Mutating a minibinder against a Spo0E-family phosphatase

The target is a Spo0E-family sporulation regulatory phosphatase from the Bacillus cereus group, a small helical protein. The site poses a mixed chemical problem. Target residues I46, I47, V50, I53 and I57 offer a nonpolar surface, but N43, N51 and H56 sit among them and want polar partners, while D39 and K49 carry opposite charges. A binder has to cover the greasy part without stranding the polar part.

Target sequence: MEMENLQKLIEEKKQELIKLVEKYGFTHKQVLYLSQDIDMLVNLYIIIKVNEITVHIGVVPHHYQANKTKYPLK

The starting binder has 75 residues. Its helix 1 places V14 against target I53 and T54, and its helix 2 lines up L33, L36 and L40 along the target's Y45, I46 and V42. Around these, binder R43 pairs with D39, E29 with K49, and D23 hydrogen-bonds to H56.

Starting binder sequence: MDILDEQERRAKDVLKKAEEQGDEEAAKEAKELLELVEALKSRRENISLFNAAQGGDDKKDTAAILAIFFPLLVV

Predicted starting complex, target first:
């Protein structure tokens, strides 16, 4: 699942949850169930974003390492 | 160790590296992810505690707890 599609799905579920809270209040089981669905999607979002940042950070140091490849003696 | 603990550790690691490199945007993103992880862990624990404490008629009325933490989950 692409990040853009995941973010859009999370936003849609969030808007749905707001409507359920407005209509039924926070003590309704449907509010709990939808919020748990959102939790699962946010968990996936975190995994993907951490992976993306990890790759990004590794790329920047590699640029500086290329300048130091003149010392790859050992 | 569960998935959220693993992602917390990973996010802390990349935050430290981003700060060392002066990459403020990556650091900001890593901080936001740490807040999300902590919010999810807190919600999971609060839901479990609320269900255990409810013991009575409506063990499934954890929605009040979710309302407190909902904004943290979708930021």

Every structure here is a computed model, and each verdict on binding is read from that model and its interface scores, not from an experiment.

1. The first mutant combines Q7N, in helix 1, with V74R, in the C-terminal loop. Computationally, it binds favorably compared with the parent sequence. Q7 rests against target I46 and I47; the shorter N7 keeps only I46. V74 grazes K14, and R74 makes no lasting contact. Nearby, binder I3 gains N43. These changes are too small to explain the gain, and the two mutations are not separated. Both are carried forward.

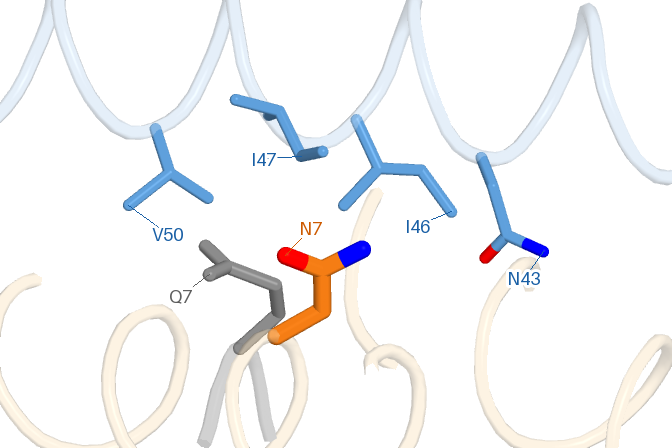
Close-up of Q7N with target residues N43, I46, I47 and V50; the old side chain is gray, the new one orange and the target blue. In every panel, a dashed line is a polar contact in that particular model; the text goes by what most predictions agree on, which may be fewer bonds.

2. Here A26S, near the start of helix 2, is examined. Predicted binding to the target is essentially unaffected by it. A26 lies at the edge of the interface, just reaching target I53 and I57, and S26 touches the same pair lightly, along with H56. One small side chain replaces another, which probably leaves little to gain or lose. The parent sequence stands.

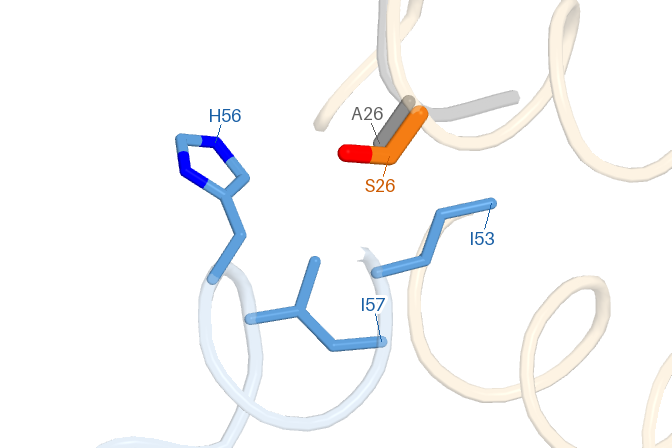
Close-up of A26S with target residues I53, H56 and I57.

3. D23L changes the loop between helices 1 and 2. It makes predicted binding no different, to within the model's resolution. D23 hydrogen-bonds to target H56; L23 gives that up and lies against I57 instead. Binder Q21 also loses its hydrogen bond to the backbone of I57, while F50 gains L32. A nonpolar contact seems to offset the lost polar ones. The parent keeps D23.

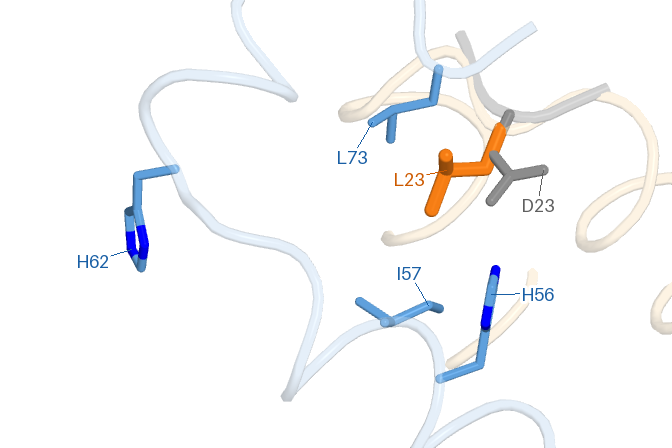
Close-up of D23L with target residues H56, I57, H62 and L73.

4. The next mutant carries Q21N, at the end of helix 1, and L40N, in helix 2. It forms a predicted interaction with the target that is far weaker than that of the parent sequence. N21 loses the hydrogen bond to the backbone of I57, and N40 keeps V42 but drops D39. The whole binder also settles differently, with L33 leaving Y45. Polar asparagine is probably a poor substitute for leucine beside V42, though Q21N may share the blame. Neither mutation is kept.

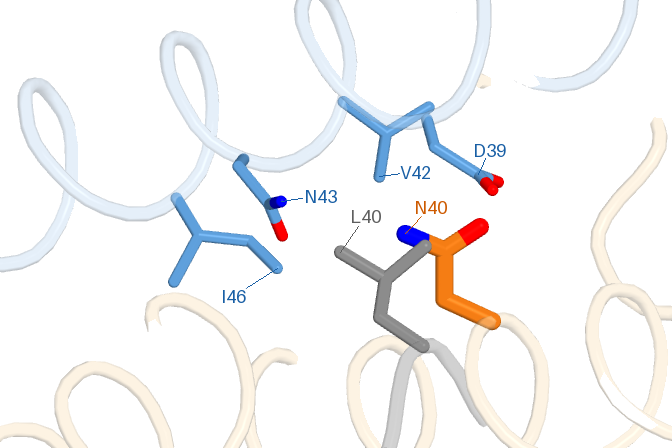
Close-up of L40N with target residues D39, V42, N43 and I46.

5. R10P in helix 1 is paired with V37A in helix 2. With both, the binder likely ranks below the parent sequence. R10 lies along target V50 and hydrogen-bonds to N51; P10 only brushes V50. V37 covers I46, which A37 scarcely reaches. The salt bridge from E29 to K49 disappears too. Both replacements are smaller, and proline cannot supply arginine's charge or hydrogen bond, which likely costs contact. The parent is unchanged.

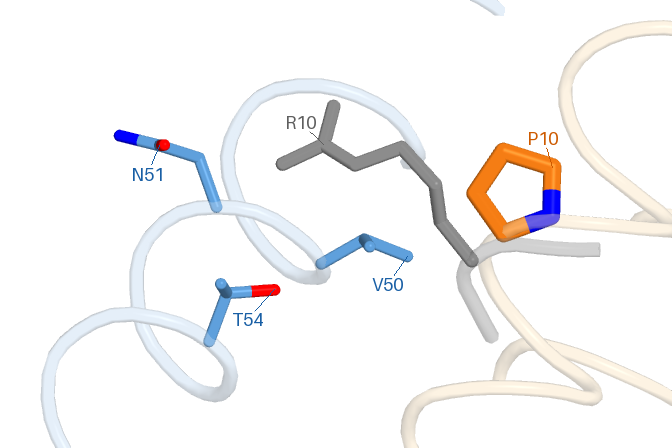
Close-up of R10P with target residues V50, N51 and T54.

6. L36Q and I47L both fall in helix 2. Predicted binding by this mutant trails that of the parent sequence. L36 touches target Y45 and I46, and Q36 holds only I46. L47 still meets L32, as I47 does. Elsewhere, binder F69 exchanges V31 and S35 for I18. The likelier cost is a polar side chain at position 36 against a mostly nonpolar patch, but the pair is tested together. Both are dropped.

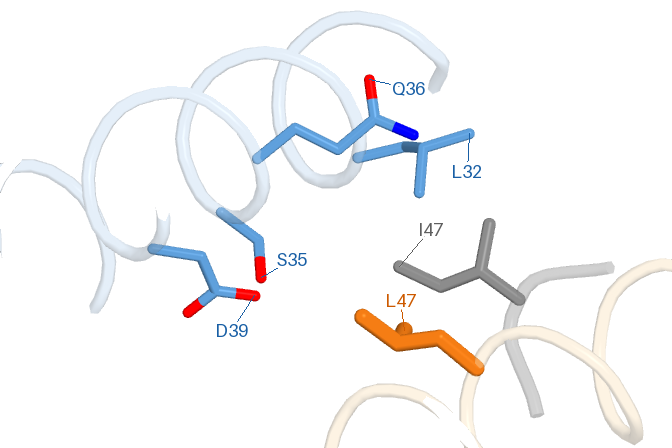
Close-up of I47L with target residues L32, S35, Q36 and D39.

7. A26E and E29P sit one helical turn apart in helix 2. Computationally, the binder carrying them binds far less favorably than the parent sequence. In the parent, A26 lies lightly near I53 and I57, and E29 forms a salt bridge with K49. The mutant's placement is too uncertain for its contacts to be read. Proline removes the charge that meets K49 and fits badly within a helix, a plausible but unproven cause. The parent stays.

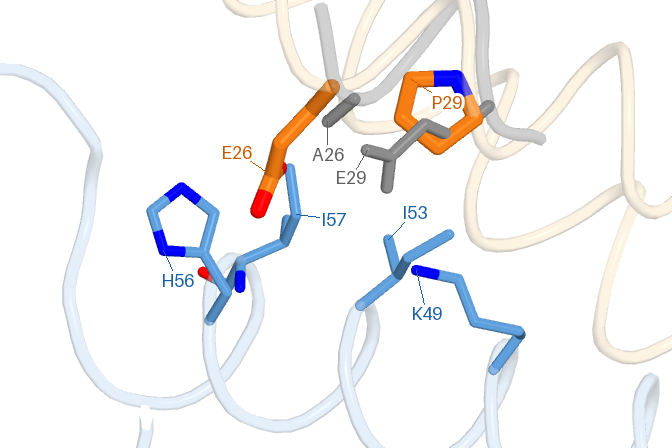
Close-up of E29P and A26E, the mutant laid onto the earlier design's pose, with target residues K49, I53, H56 and I57.

8. L4A, in helix 1, and L40M, in helix 2, are examined together. Predicted binding to the target is diminished by the pair. L4 rests on target N43, and A4 reaches nothing steadily. M40 keeps both of L40's partners, D39 and V42. Farther off, E29 loses K49 and L33 loses Y45 and I46. The small alanine probably leaves a gap, but methionine's part cannot be ruled out. The parent retains both leucines.

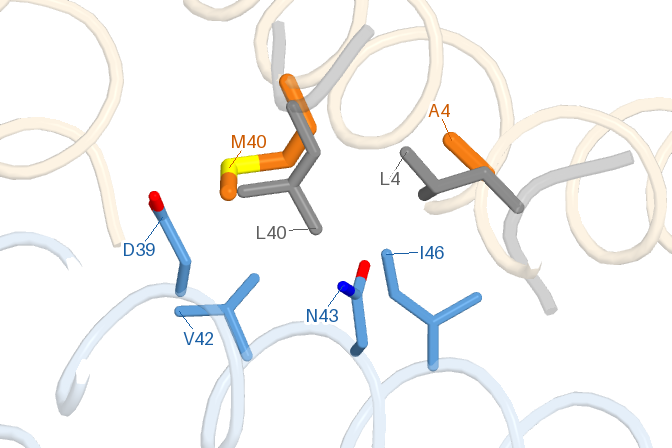
Close-up of L40M and L4A with target residues D39, V42, N43 and I46.

9. N7W returns to helix 1, alongside I65Y in helix 3. Together they make predicted binding weaker. N7 touches target I46, whereas W7 spreads over I47 and V50. Y65 keeps F26 and adds T27. In exchange, I3 loses N43 and R10 loses V50. The bulk of tryptophan may crowd these neighbors, so larger nonpolar contact at one position need not help the whole. Neither mutation is kept.

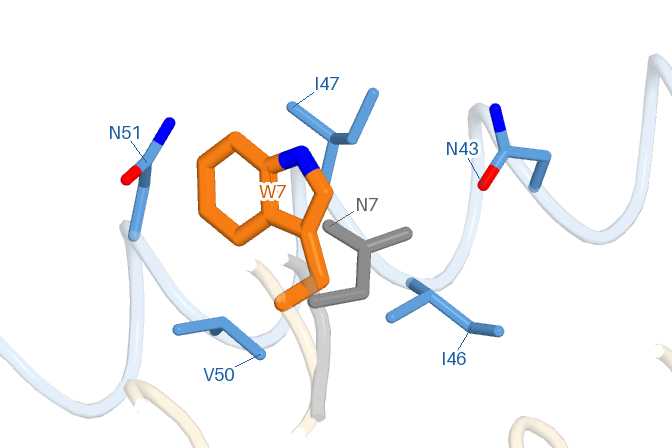
Close-up of N7W with target residues N43, I46, I47, V50 and N51.

10. L33F is a single change in the middle of helix 2. Carrying it, the binder forms a predicted interaction with the target that is weaker than that of the parent sequence. L33 meets Y45, I46, K49 and V50; F33 keeps Y45 and K49, loses I46 and V50, and gains I53. L36 also loses Y45, and L40 loses D39. The larger aromatic ring probably fits this spot less well than leucine. L33 remains.

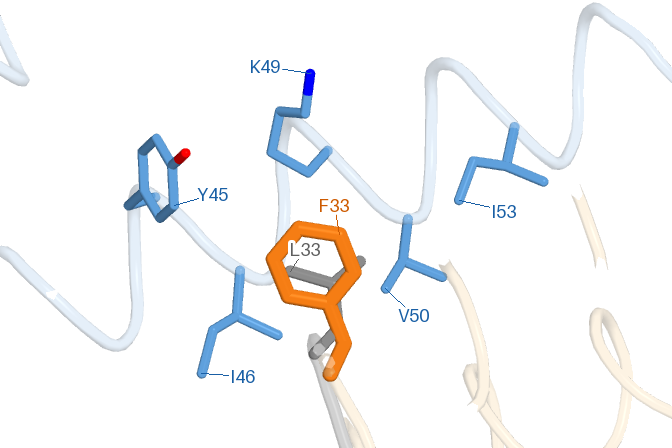
Close-up of L33F with target residues Y45, I46, K49, V50 and I53.

11. D23H, in the first loop, is joined by F69M in helix 3. With both, the binder likely ranks alongside the parent sequence. As with leucine earlier, H23 gives up the hydrogen bond to target H56 and rests on I57. M69 keeps F26, gains L17, and loses V31 and S35. One nonpolar side chain replaces another at position 69, which may be why little changes. The parent is kept.

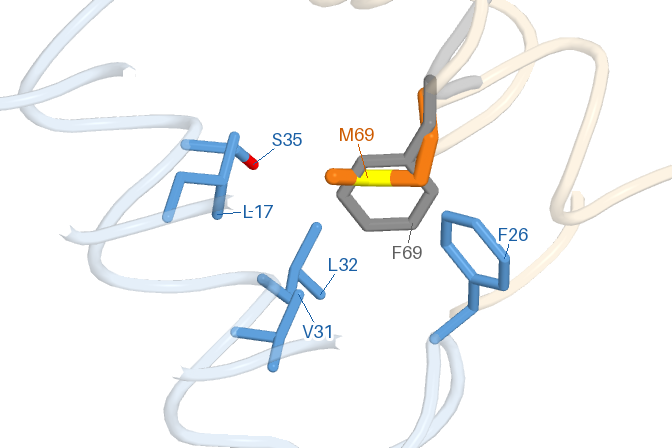
Close-up of F69M with target residues L17, F26, V31, L32 and S35.

12. V14R, in helix 1, comes with V75L at the C-terminus. Predicted binding by this mutant trails that of the parent sequence by a wide margin. V14 lies against target I53 and T54, while V75 only skims K14. The model does not place the mutant reliably, so no new contacts can be described. A charged arginine facing I53 is a reasonable suspect, although V75L is not excluded. Both are set aside.

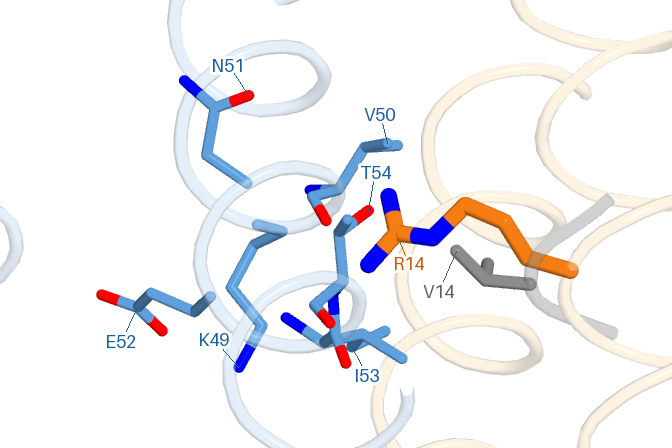
Close-up of V14R, the mutant laid onto the earlier design's pose, with target residues K49, V50, N51, E52, I53 and T54.

13. A30R and L36N are both in helix 2. Computationally, the binder carrying them binds far less favorably than the parent sequence. R30 rests on target I53, which A30 only grazes. N36 keeps I46 but loses Y45, as glutamine does at this position. V14 also loses T54, and Q21 its hydrogen bond to the backbone of I57. Short, polar asparagine likely covers this patch poorly, but A30R may contribute. The parent stands.

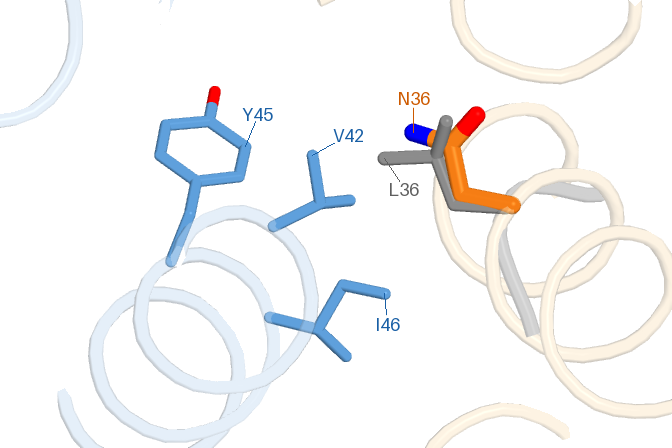
Close-up of L36N with target residues V42, Y45 and I46.

14. N51R, at the end of helix 2, and P71G, in the C-terminal loop, are examined next. Predicted binding to the target is enhanced by the pair. R51 brushes L32 much as N51 does, and neither P71 nor G71 holds a target residue. The tail changes more: V75 now meets Q7 and I10, and the backbone of L73 hydrogen-bonds to K14. That last bond also appears in two weaker mutants, so it cannot be the whole explanation. Both mutations enter the parent.

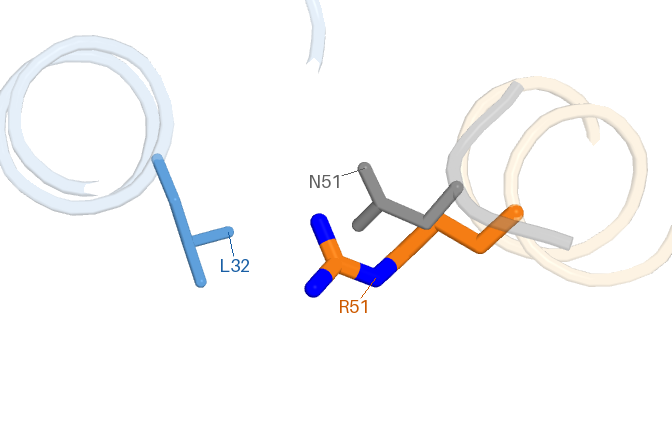
Close-up of N51R, the old binder laid onto the new pose, with target residue L32.

15. F50A, also near the end of helix 2, is tested alone. It makes predicted binding stronger. F50 skims target F26, while A50 rests against L32, and neighboring I47 gains S35. Q21 loses I57. Removing a bulky ring that does little here may let the helix end sit closer. The mutation is carried forward.

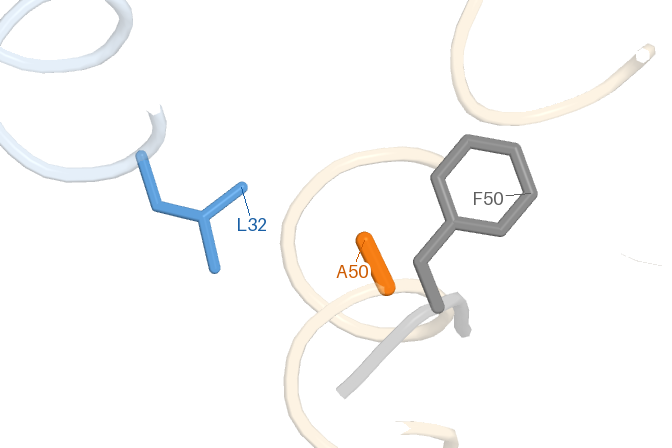
Close-up of F50A, the old binder laid onto the new pose, with target residue L32.

16. The last mutant pairs L36Q, in helix 2, with Q54E, in the following loop. It forms a predicted interaction with the target that is far weaker than that of the parent sequence. L36 now covers V42, Y45 and I46, and Q36 keeps only I46. Q54 hydrogen-bonds to the backbone of T27, a contact E54 lacks. Losing nonpolar cover at 36 and the bond at 54 could both matter. Neither mutation is kept.

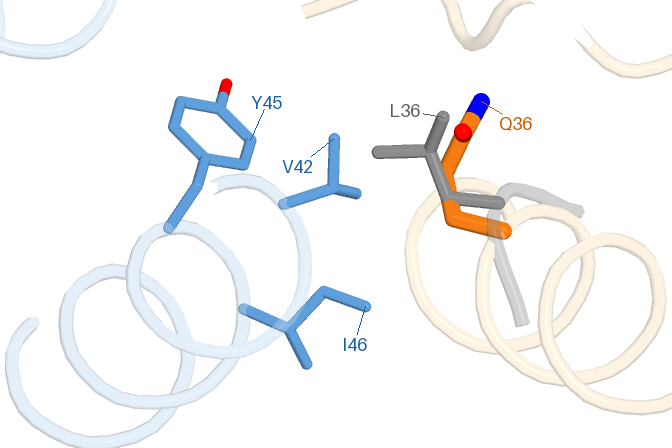
Close-up of L36Q with target residues V42, Y45 and I46.

The best design is therefore the mutant from paragraph 15, which carries Q7N, V74R, N51R, P71G and F50A. It is predicted to bind far better than the starting binder, with a confidently modelled interface.

Final binder sequence: MDILDENERRAKDVLKKAEEQGDEEAAKEAKELLELVEALKSRRENISLARAAQGGDDKKDTAAILAIFFGLLRV

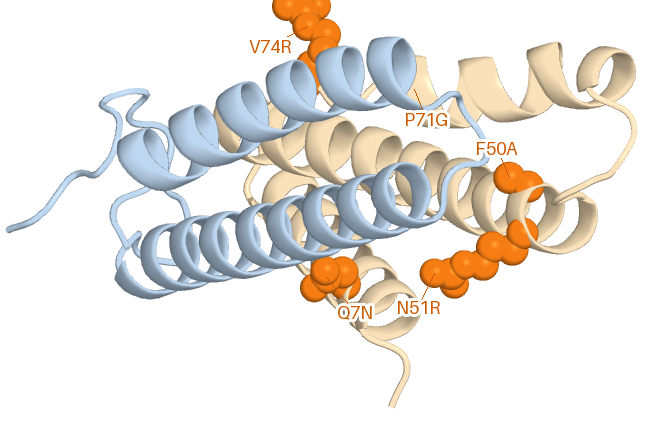
The whole final complex, with the target pale blue, the binder pale orange, and the side chains that differ from the start shown as orange spheres.

What this target wants, as far as the predictions go, is a nonpolar ridge with polar contacts around it. Binder positions 33, 36 and 40 carry much of the interface against target V42, Y45, I46 and V50, and leucine is favored at all three. Phenylalanine at 33 is weaker on its own. Glutamine or asparagine at 36 is weaker each time, and so are both changes at 40, though always with a second mutation present. In helix 1, V14 suits I53, and an arginine there looks risky. Asparagine is favored at 7, where the final model shows it hydrogen-bonding to N43, while tryptophan appears in a weaker pair. R10 beside V50 and N51, and R43 paired with D39, are worth keeping, though R43 is never varied. Position 23 is forgiving: leucine and histidine both do about as well as aspartate, so its hydrogen bond to H56 seems dispensable. At position 50, small alanine is preferred to phenylalanine. Prolines within the helices are best avoided, since both mutants that carry one are predicted to be weaker.